Reshaping a minibinder for a tyrosine-type recombinase/integrase

The starting design is a 76-residue minibinder that lays its second, third and fourth strands against a tyrosine-type recombinase/integrase from Actinomycetes. Every structure and binding outcome here is computed, not measured.

The target, possibly a single domain of the protein: MHDPRGGPRERRILRMAVELGMRRAEIAVGHSDDLVQDLTGWSIVAHGKGGKDRVLPLPESLAADLCALPAGWMFPGQVDGHLSPRWVGKLATRLLPGEWTLHSLRHRFADRAWEASDHDVFAVQDLLGHASPVTTRRYVPQANRDRLRAIVVAAAA

The starting binder: MPSFIRTADLPDGSVAYVQFKPLRPGKAYLYVARFSKDEPKSLAGVVLDDRAEEEAKKLLREIAGEEAVRRVFEEQ

This is the structural model for those sequences.
């Protein structure tokens, strides 16, 4: 995606929403320390609301892009060193057609992950950070890292 | 506390694997796996830094059993 109205930063914001399903608040606080590598590949830790973190497998191309960034905040700015979530959203809408927003891109990811997982609601919940707050939450481990990675890769294709 | 990777051979021929990476603020990434030819398993998560060893033992016990925990953490 090459648009003269936005640069690599804005395109990166869009990719994190559409390829990972990240919320604008999670994107805004992205940091090089959130990038982790294990035997299955690169992932990013998304810091969700209420201190609820999740580990998102990275597609290879996005992993290469994020790992090439300088150490520190991925999106430097005025709020404790990073951009505000509101400003992240504004930057993204410059590149989006019509009434599309980062929230729309997250929904697109959710739909693609739903299909790529063969309708596995638990895998999709793990990727989106949707926790059932009361009964079944945190006792369902993020099992099978290879499966979650395959879903993300297929959804990003 | 610094990053680590620990492994141990298990009696059934599988390998236990634990990886820890500190994250900010006060958290850590854990990746725990049992590598076997038949049924490899892995779990990952983010835990509080001061509970990281306790959580790593819990996760490893769940997928690889008490012997794995003993060999990775108690035979240092």
């Amino acid at each position: 995606m090459h648009d003269p109205r936005g640069g690599p930063r804005e395109r990166r914001i869009l990719r994190m929403a559409v390829e990972l399903g990240m919320r604008r608040a999670e994107i805004a606080v992205g940091h090089s320390d959130d990038l982790v590598q294990d035997l299955t590949g690169w992932s990013i830790v998304a810091h969700g609301k209420g201190g609820k973190d999740r580990v998102l497998p990275l597609p290879e191309s996005l992993a290469a892009d994020l790992c090439a960034l300088p150490a520190g905040w991925m999106f430097p700015g005025q709020v404790d060193g990073h951009l505000s979530p509101r400003w992240v959203g504004k930057l993204a809408t410059r590149l989006l057609p019509g009434e599309w927003t980062l929230h729309s891109l997250r929904h697109r990811f959710a739909d693609r992950a739903w299909e790529a997982s063969d309708h596995d609601v638990f895998a999709v919940q793990d990727l989106l950070g949707h926790a059932s707050p009361v009964t079944t939450r945190r006792y369902v481990p993020q099992a099978n890292r290879d499966r979650l990675r395959a879903i993300v890769v297929a959804a990003a294709a | 506390m610094p990053s680590f990777i620990r492994t141990a051979d298990l009696p059934d021929g599988s390998v236990a694997y634990v990886q820890f990476k500190p994250l900010r603020p006060g958290k850590a990434y854990l990746y725990v796996a049992r590598f076997s030819k038949d049924e490899p398993k892995s779990l990952a998560g983010v835990v509080l830094d001061d509970r990281a060893e306790e959580e790593a033992k819990k996760l490893l016990r769940e997928i690889a059993g008490e012997e794995a925990v003993r060999r990775v953490f108690e035979e240092q």

Binder Y17, Q19, Y29, Y31 and F35 gather around the target strand and loop from V36 to T40. Binder R24 and K27 form salt bridges with target D34 and D53, while binder L43 and A44 rest on target P141 and R145.

Each trial alters the parent sequence, the best design so far. Residues belong to the binder unless marked as the target's.

Problem 1. F20 has no steady target contact, and L23 grazes target D33, V36 and V45. Is the F20Y/L23I variant a weaker or stronger partner?

Solution. Much stronger, by prediction, and it becomes the parent sequence. I23 packs against target V45, Y20 stays off the interface, and S42 gains a backbone hydrogen bond with target Q142. Better nonpolar packing may help, but neither change is isolated.

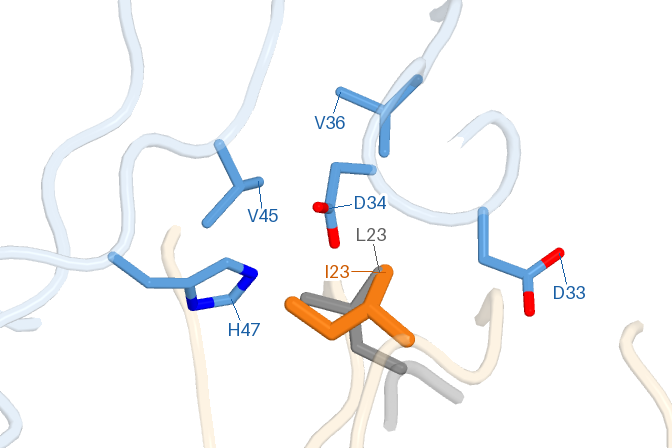
L23I, with the old side chain gray, the new one orange, and target D33, V36 and V45 blue. Dashes in these pictures mark polar contacts in a single prediction; the text follows the consensus of the predictions, so the two can differ.

Problem 2. K27 pairs with target D53 and hydrogen-bonds to the backbone of target G51; L59 touches target Y139. Evaluate the effect of K27G/L59W on affinity.

Solution. Predicted affinity decreases. W59 meets target P141, but G27 has no lasting contact. Losing the salt bridge and putting flexible glycine in a strand are plausible costs.

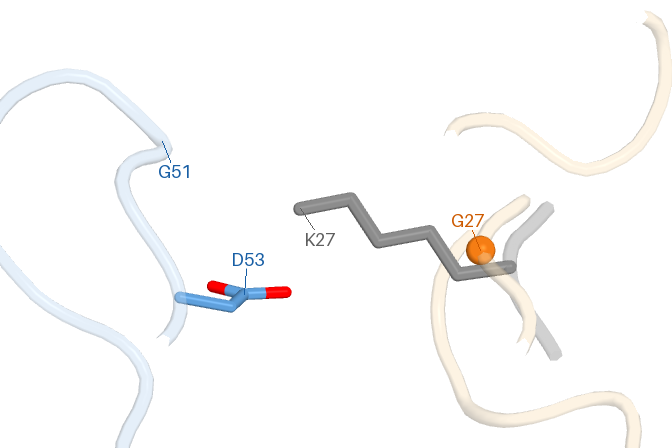
K27G with target G51 and D53.

Problem 3. Y31 lies against target D38, L39 and R145. What is the net effect of Y31F on binding?

Solution. No net effect is predicted, so the parent sequence stands. F31 keeps target D38 and L39 but loses target R145. The hydroxyl seems dispensable.

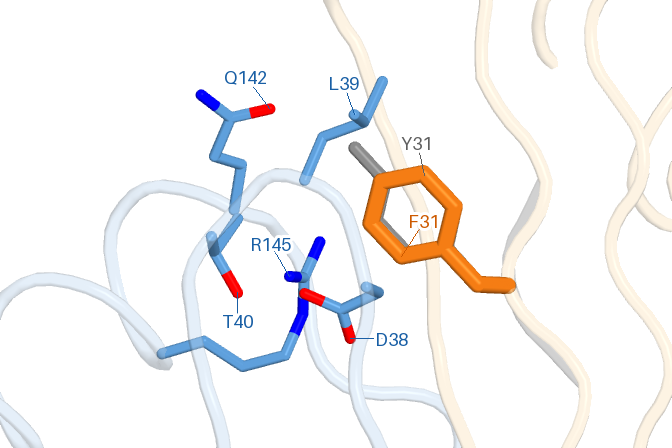
Y31F with target D38, L39 and R145.

Problem 4. G45 brushes target R138 and Y139, and L59 rests on the latter. Does G45D/L59G strengthen or weaken the complex?

Solution. It weakens the modelled complex. D45 only grazes target V55, and G59 loses target Y139. Glycine may also destabilize the binder's helix, though either change could be responsible.

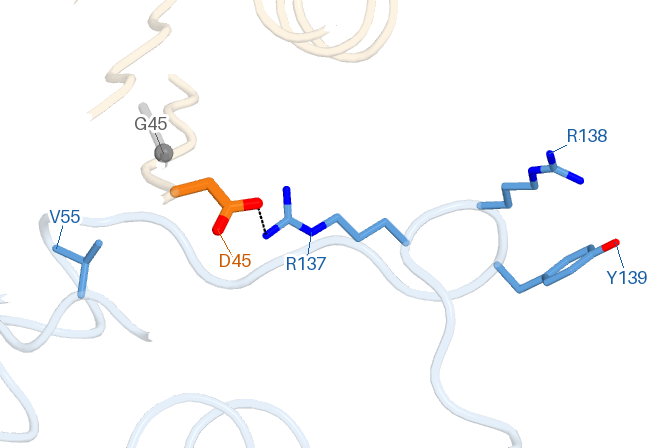
G45D with target V55, R138 and Y139.

Problem 5. L48 skims target R138, while E55 packs against and hydrogen-bonds to target Y139. Estimate whether L48I/E55K improves, impairs or maintains binding.

Solution. It is expected to impair binding. Neither new residue holds a target contact. The lost hold on target Y139 may matter, as may adding positive charge near target arginines.

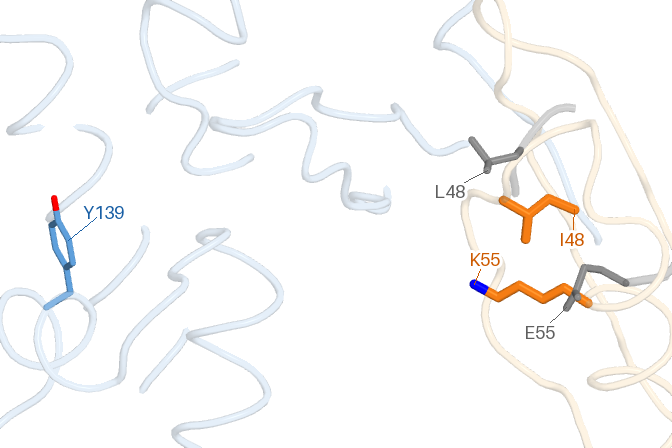
L48I/E55K with target Y139.

Problem 6. I23 touches target V45; A44 touches target R145 and shares a backbone hydrogen bond with target V140. Is I23K/A44L a weaker or stronger partner?

Solution. Far weaker, the prediction suggests. The variant cannot be placed reliably, so there are no new contacts to read. Charge beside a valine and crowding at position 44 are possible causes.

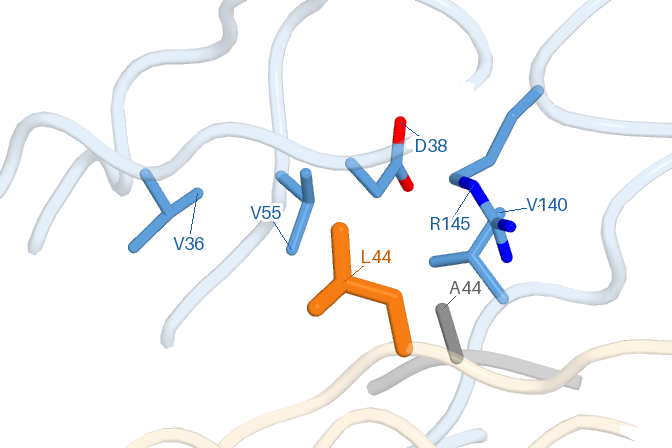
A44L with target V55, V140 and R145.

Problem 7. F35 rests on target L39, and E55 hydrogen-bonds to target Y139. Evaluate the effect of F35R/E55Y on affinity.

Solution. Computed affinity increases, and both changes carry forward. R35 still packs against target L39, and Y55 lies against target Y139 without the hydrogen bond. Aromatic packing may help, and arginine's long stem can cover leucine while its charge stays solvated, but the credit cannot be divided.

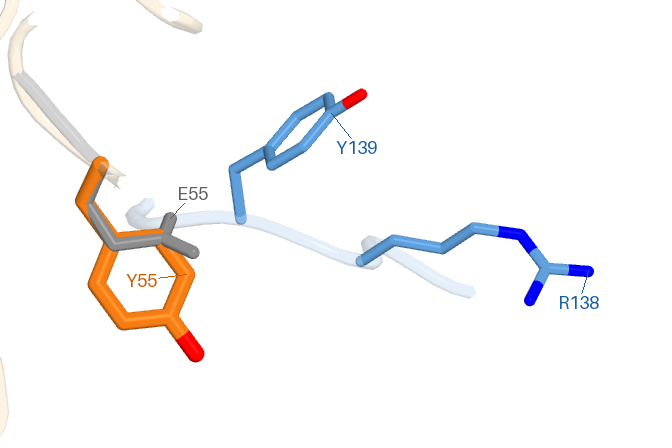
E55Y with target R138 and Y139, the old binder overlaid on the new pose.

Problem 8. Y29 covers target V36 and V55 and hydrogen-bonds to target D38; Y31 contacts target D38, L39, T40 and R145. What is the net effect of Y29P/Y31E?

Solution. A large net loss in predicted binding, with no trustworthy placement. Both central rings disappear, proline may disrupt the strand, and glutamate may repel target D38.

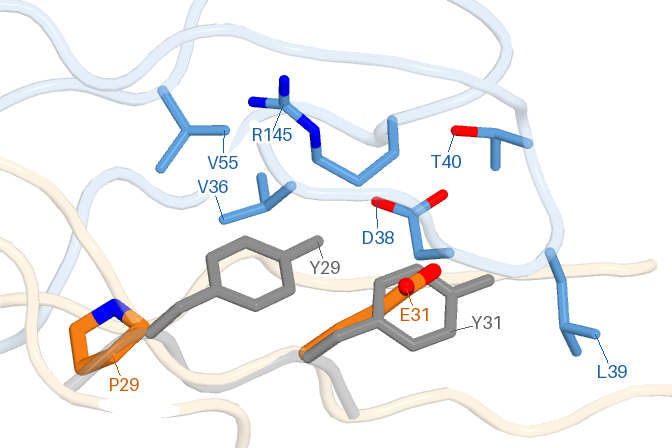
Y29P/Y31E overlaid on the earlier pose, with target V36, D38, V55 and R145.

Problem 9. I23 packs against target V45, and L43 skims target P141 through R145. Does I23T/L43Y strengthen or weaken the complex?

Solution. It greatly weakens the predicted complex. Y43 reaches target P141 and A143, but T23 loses target V45, and the backbone bond of S42 moves from target R145 to target N144. Lost nonpolar packing or shifted backbone pairing could be responsible.

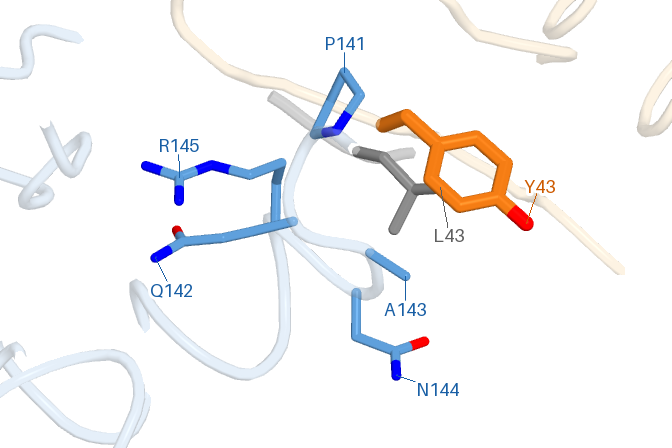
L43Y with target P141 through R145.

Problem 10. In the parent sequence now carrying R35 and Y55, Y31 contacts target D38, L39, T40 and R145. Estimate whether Y31F improves, impairs or maintains binding.

Solution. It improves predicted binding and is kept. F31 retains those contacts, L43 settles on target P141, and A44 gains target V55. Unlike in trial 3, where this change is neutral, the ring keeps target R145, so the value of removing the hydroxyl seems to depend on its surroundings.

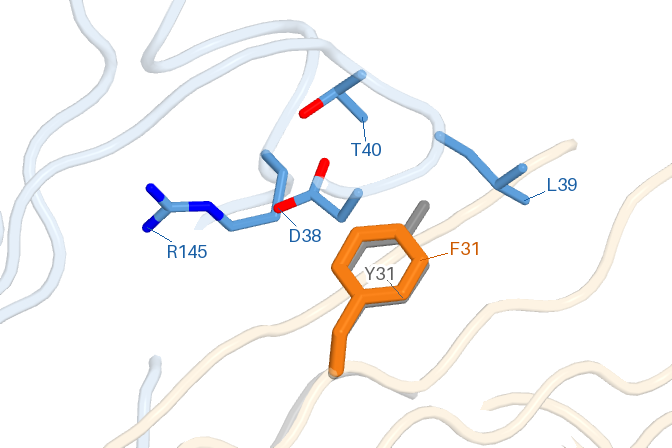
Y31F with target D38, L39, T40 and R145.

Problem 11. A44 sits against target V55 and R145. Is A44P a weaker or stronger partner?

Solution. Weaker, as modelled. P44 keeps only target V55, F31 loses target R145, and S42 loses its hydrogen bonds to target N144. Proline, rigid and lacking an amide hydrogen, probably distorts the fourth strand.

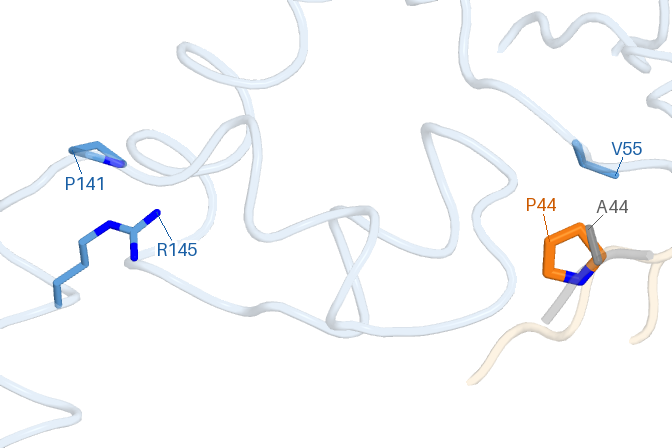
A44P with target V55, P141 and R145.

Problem 12. Q19 hydrogen-bonds to the backbone of target Q37 and leans on target D38. Evaluate the effect of Q19R on affinity.

Solution. Predicted affinity decreases. R19 keeps the hydrogen bond but leaves target D38, forming no salt bridge, and S42 loses its bonds to target N144 and R145. Fit apparently matters more here than opposite charge.

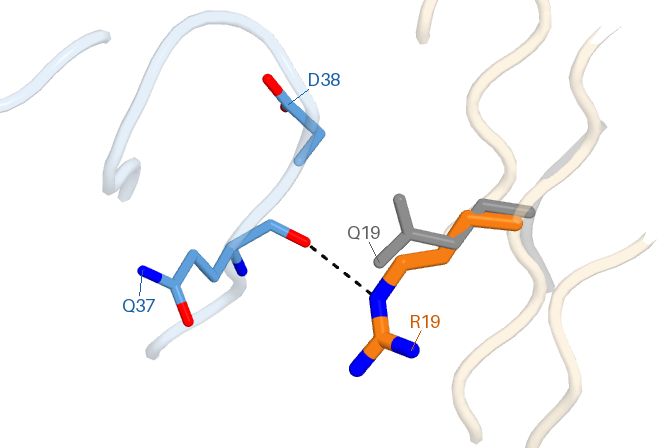
Q19R with target Q37 and D38.

Problem 13. P25, in a loop, has no stable target contact, and K41 grazes target N144. What is the net effect of P25E/K41L?

Solution. No net effect is computed, and neither change is kept. E25 brushes target H47, L41 packs against target N144, and R24 gains target H31 and W73. Extra contacts need not improve a design.

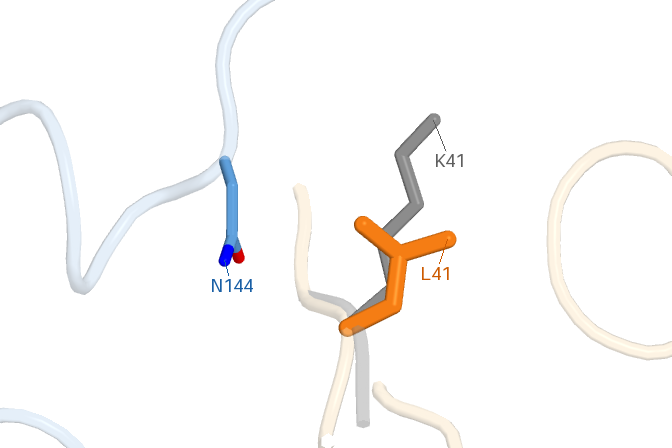
K41L with target N144.

Problem 14. Loop residue P11 is off the interface, and I23 touches target V45. Does P11E/I23L strengthen or weaken the complex?

Solution. Neither, by prediction, so the parent sequence stays. E11 makes no steady contact, and L23 still meets target V45. Either aliphatic residue seems acceptable, which cautions against crediting trial 1 to isoleucine alone.

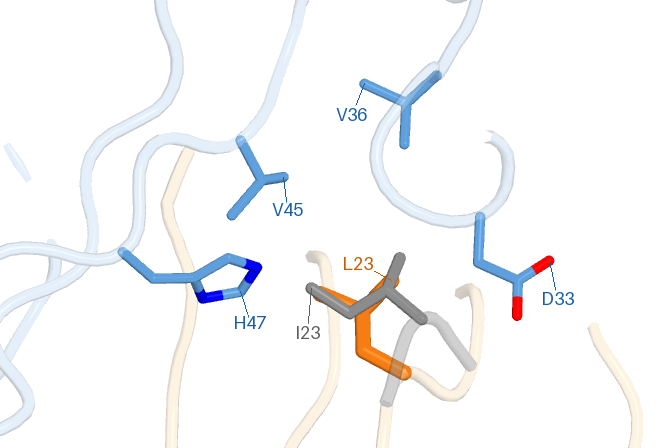
I23L with target V36, V45 and H47.

Problem 15. I23 rests on target V45, and A44 on target V55 and R145. Estimate whether I23T/A44K improves, impairs or maintains binding.

Solution. It is expected to impair binding severely. K44 forms a salt bridge with target D38 and a hydrogen bond with target T40, but approaches the like charge of target R149. T23 loses target V45, F31 loses target R145, and S42 releases target N144. These costs probably outweigh the new bonds.

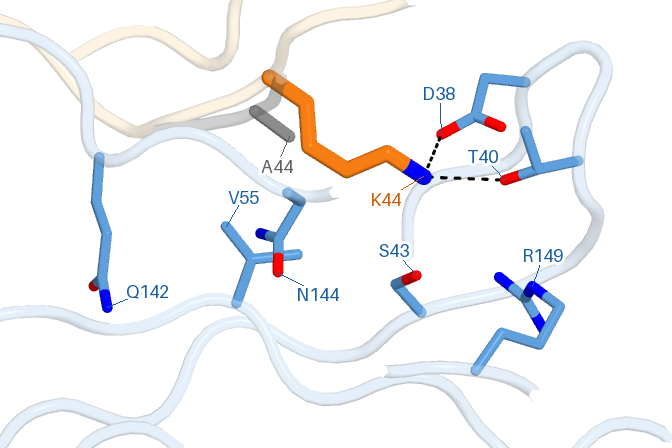
A44K with target D38, T40, N144 and R149.

Problem 16. K58, on the helix, just reaches target V140. Is K58R a weaker or stronger partner?

Solution. Apparently neither in the prediction, and it is not adopted. R58 nears the positive charge of target R137, while Y55 gains target V140. The effects may cancel or simply be small.

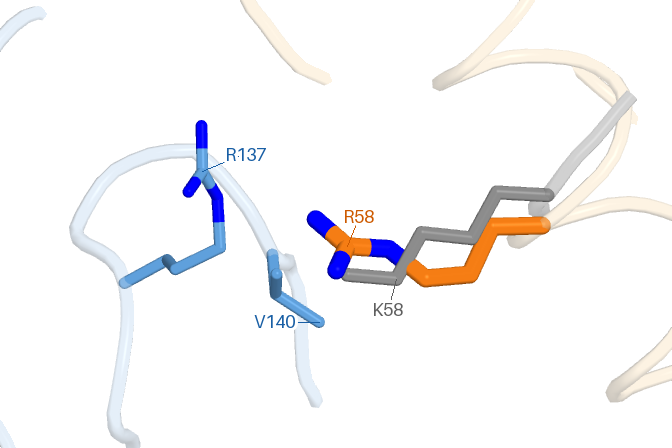
K58R with target R137 and V140.

Problem 17. F31 spans target D38, L39, T40 and R145, and R35 covers target L39. Evaluate the effect of F31T/R35M on affinity.

Solution. Modelled affinity falls sharply. T31 keeps only target D38, M35 has no steady contact, and the binder shifts position. Threonine is probably too small to replace the ring, though R35M may contribute.

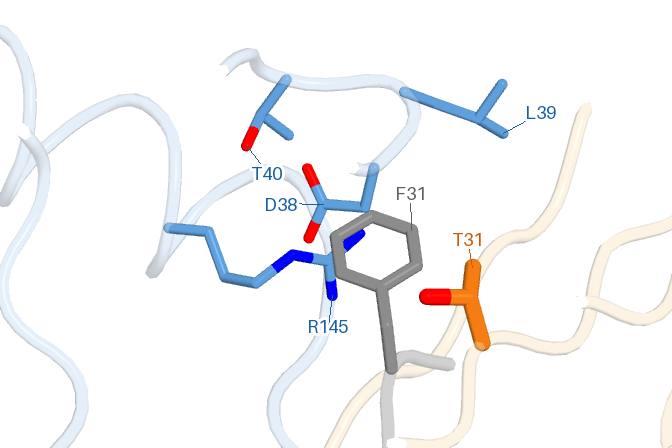
F31T with target D38, L39, T40 and R145.

Problem 18. F31 bridges the target's D38 to T40 loop and target R145, while E62 is off the interface. What is the net effect of F31S/E62W?

Solution. A large net loss in computed binding. S31 scarcely reaches target D38, and S42 loses its bonds to target N144 and R145. W62 makes no steady contact, so the missing ring is the likelier cause.

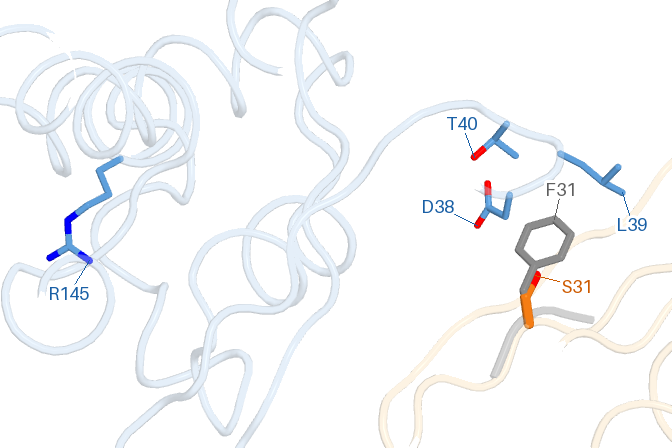
F31S with target D38, L39, T40 and R145.

Problem 19. S42 hydrogen-bonds to target N144 and the backbone of target R145; A44 touches target V55 and R145. Does S42L/A44P strengthen or weaken the complex?

Solution. It weakens the predicted complex. L42 and P44 merely graze target T40 and V55, respectively; F31 loses target R145, and L43 loses target P141. The fourth strand seems to loosen, but A44P is unfavorable alone, so leucine's share is unclear.

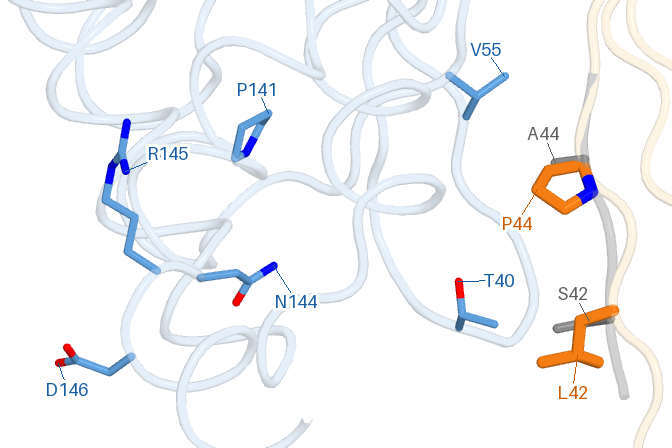
S42L/A44P with target T40, V55, N144 and R145.

The best design comes from trial 10 and carries F20Y/L23I/Y31F/F35R/E55Y. It is predicted to bind far better than the start, with a confidently modelled interface.

Its sequence: MPSFIRTADLPDGSVAYVQYKPIRPGKAYLFVARRSKDEPKSLAGVVLDDRAEEYAKKLLREIAGEEAVRRVFEEQ

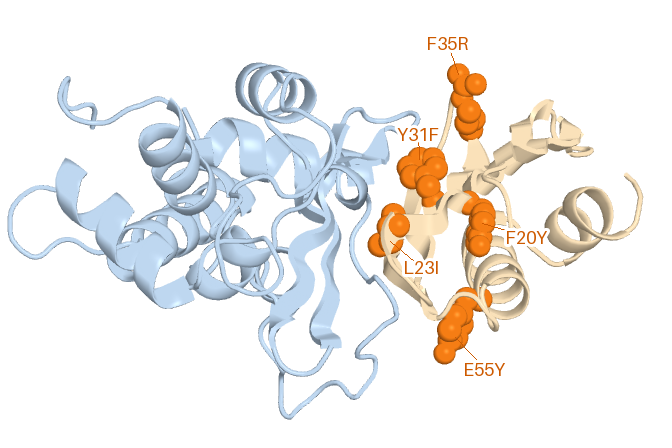
The final complex, with the target pale blue, the binder pale orange, and side chains that differ from the start as orange spheres.

The predictions favor an aromatic center: phenylalanine at position 31 against target D38, L39, T40 and R145, beside Y29 on target V36 and V55. They favor isoleucine or leucine at 23 against target V45, glutamine over arginine at 19, and small residues at 42 and 44, with serine bonding to target N144 and alanine fitting against target V55 and R145. Around this center, the best design keeps R24 and K27 paired with target D34 and D53, and R35 and Y55 are favored as a pair.

The predictions disfavor proline at 44. On the less certain evidence of paired changes, they also argue against bulky residues at 44, polar residues at 23, small or acidic residues at 31, proline at 29, and glycine at 27 or 59.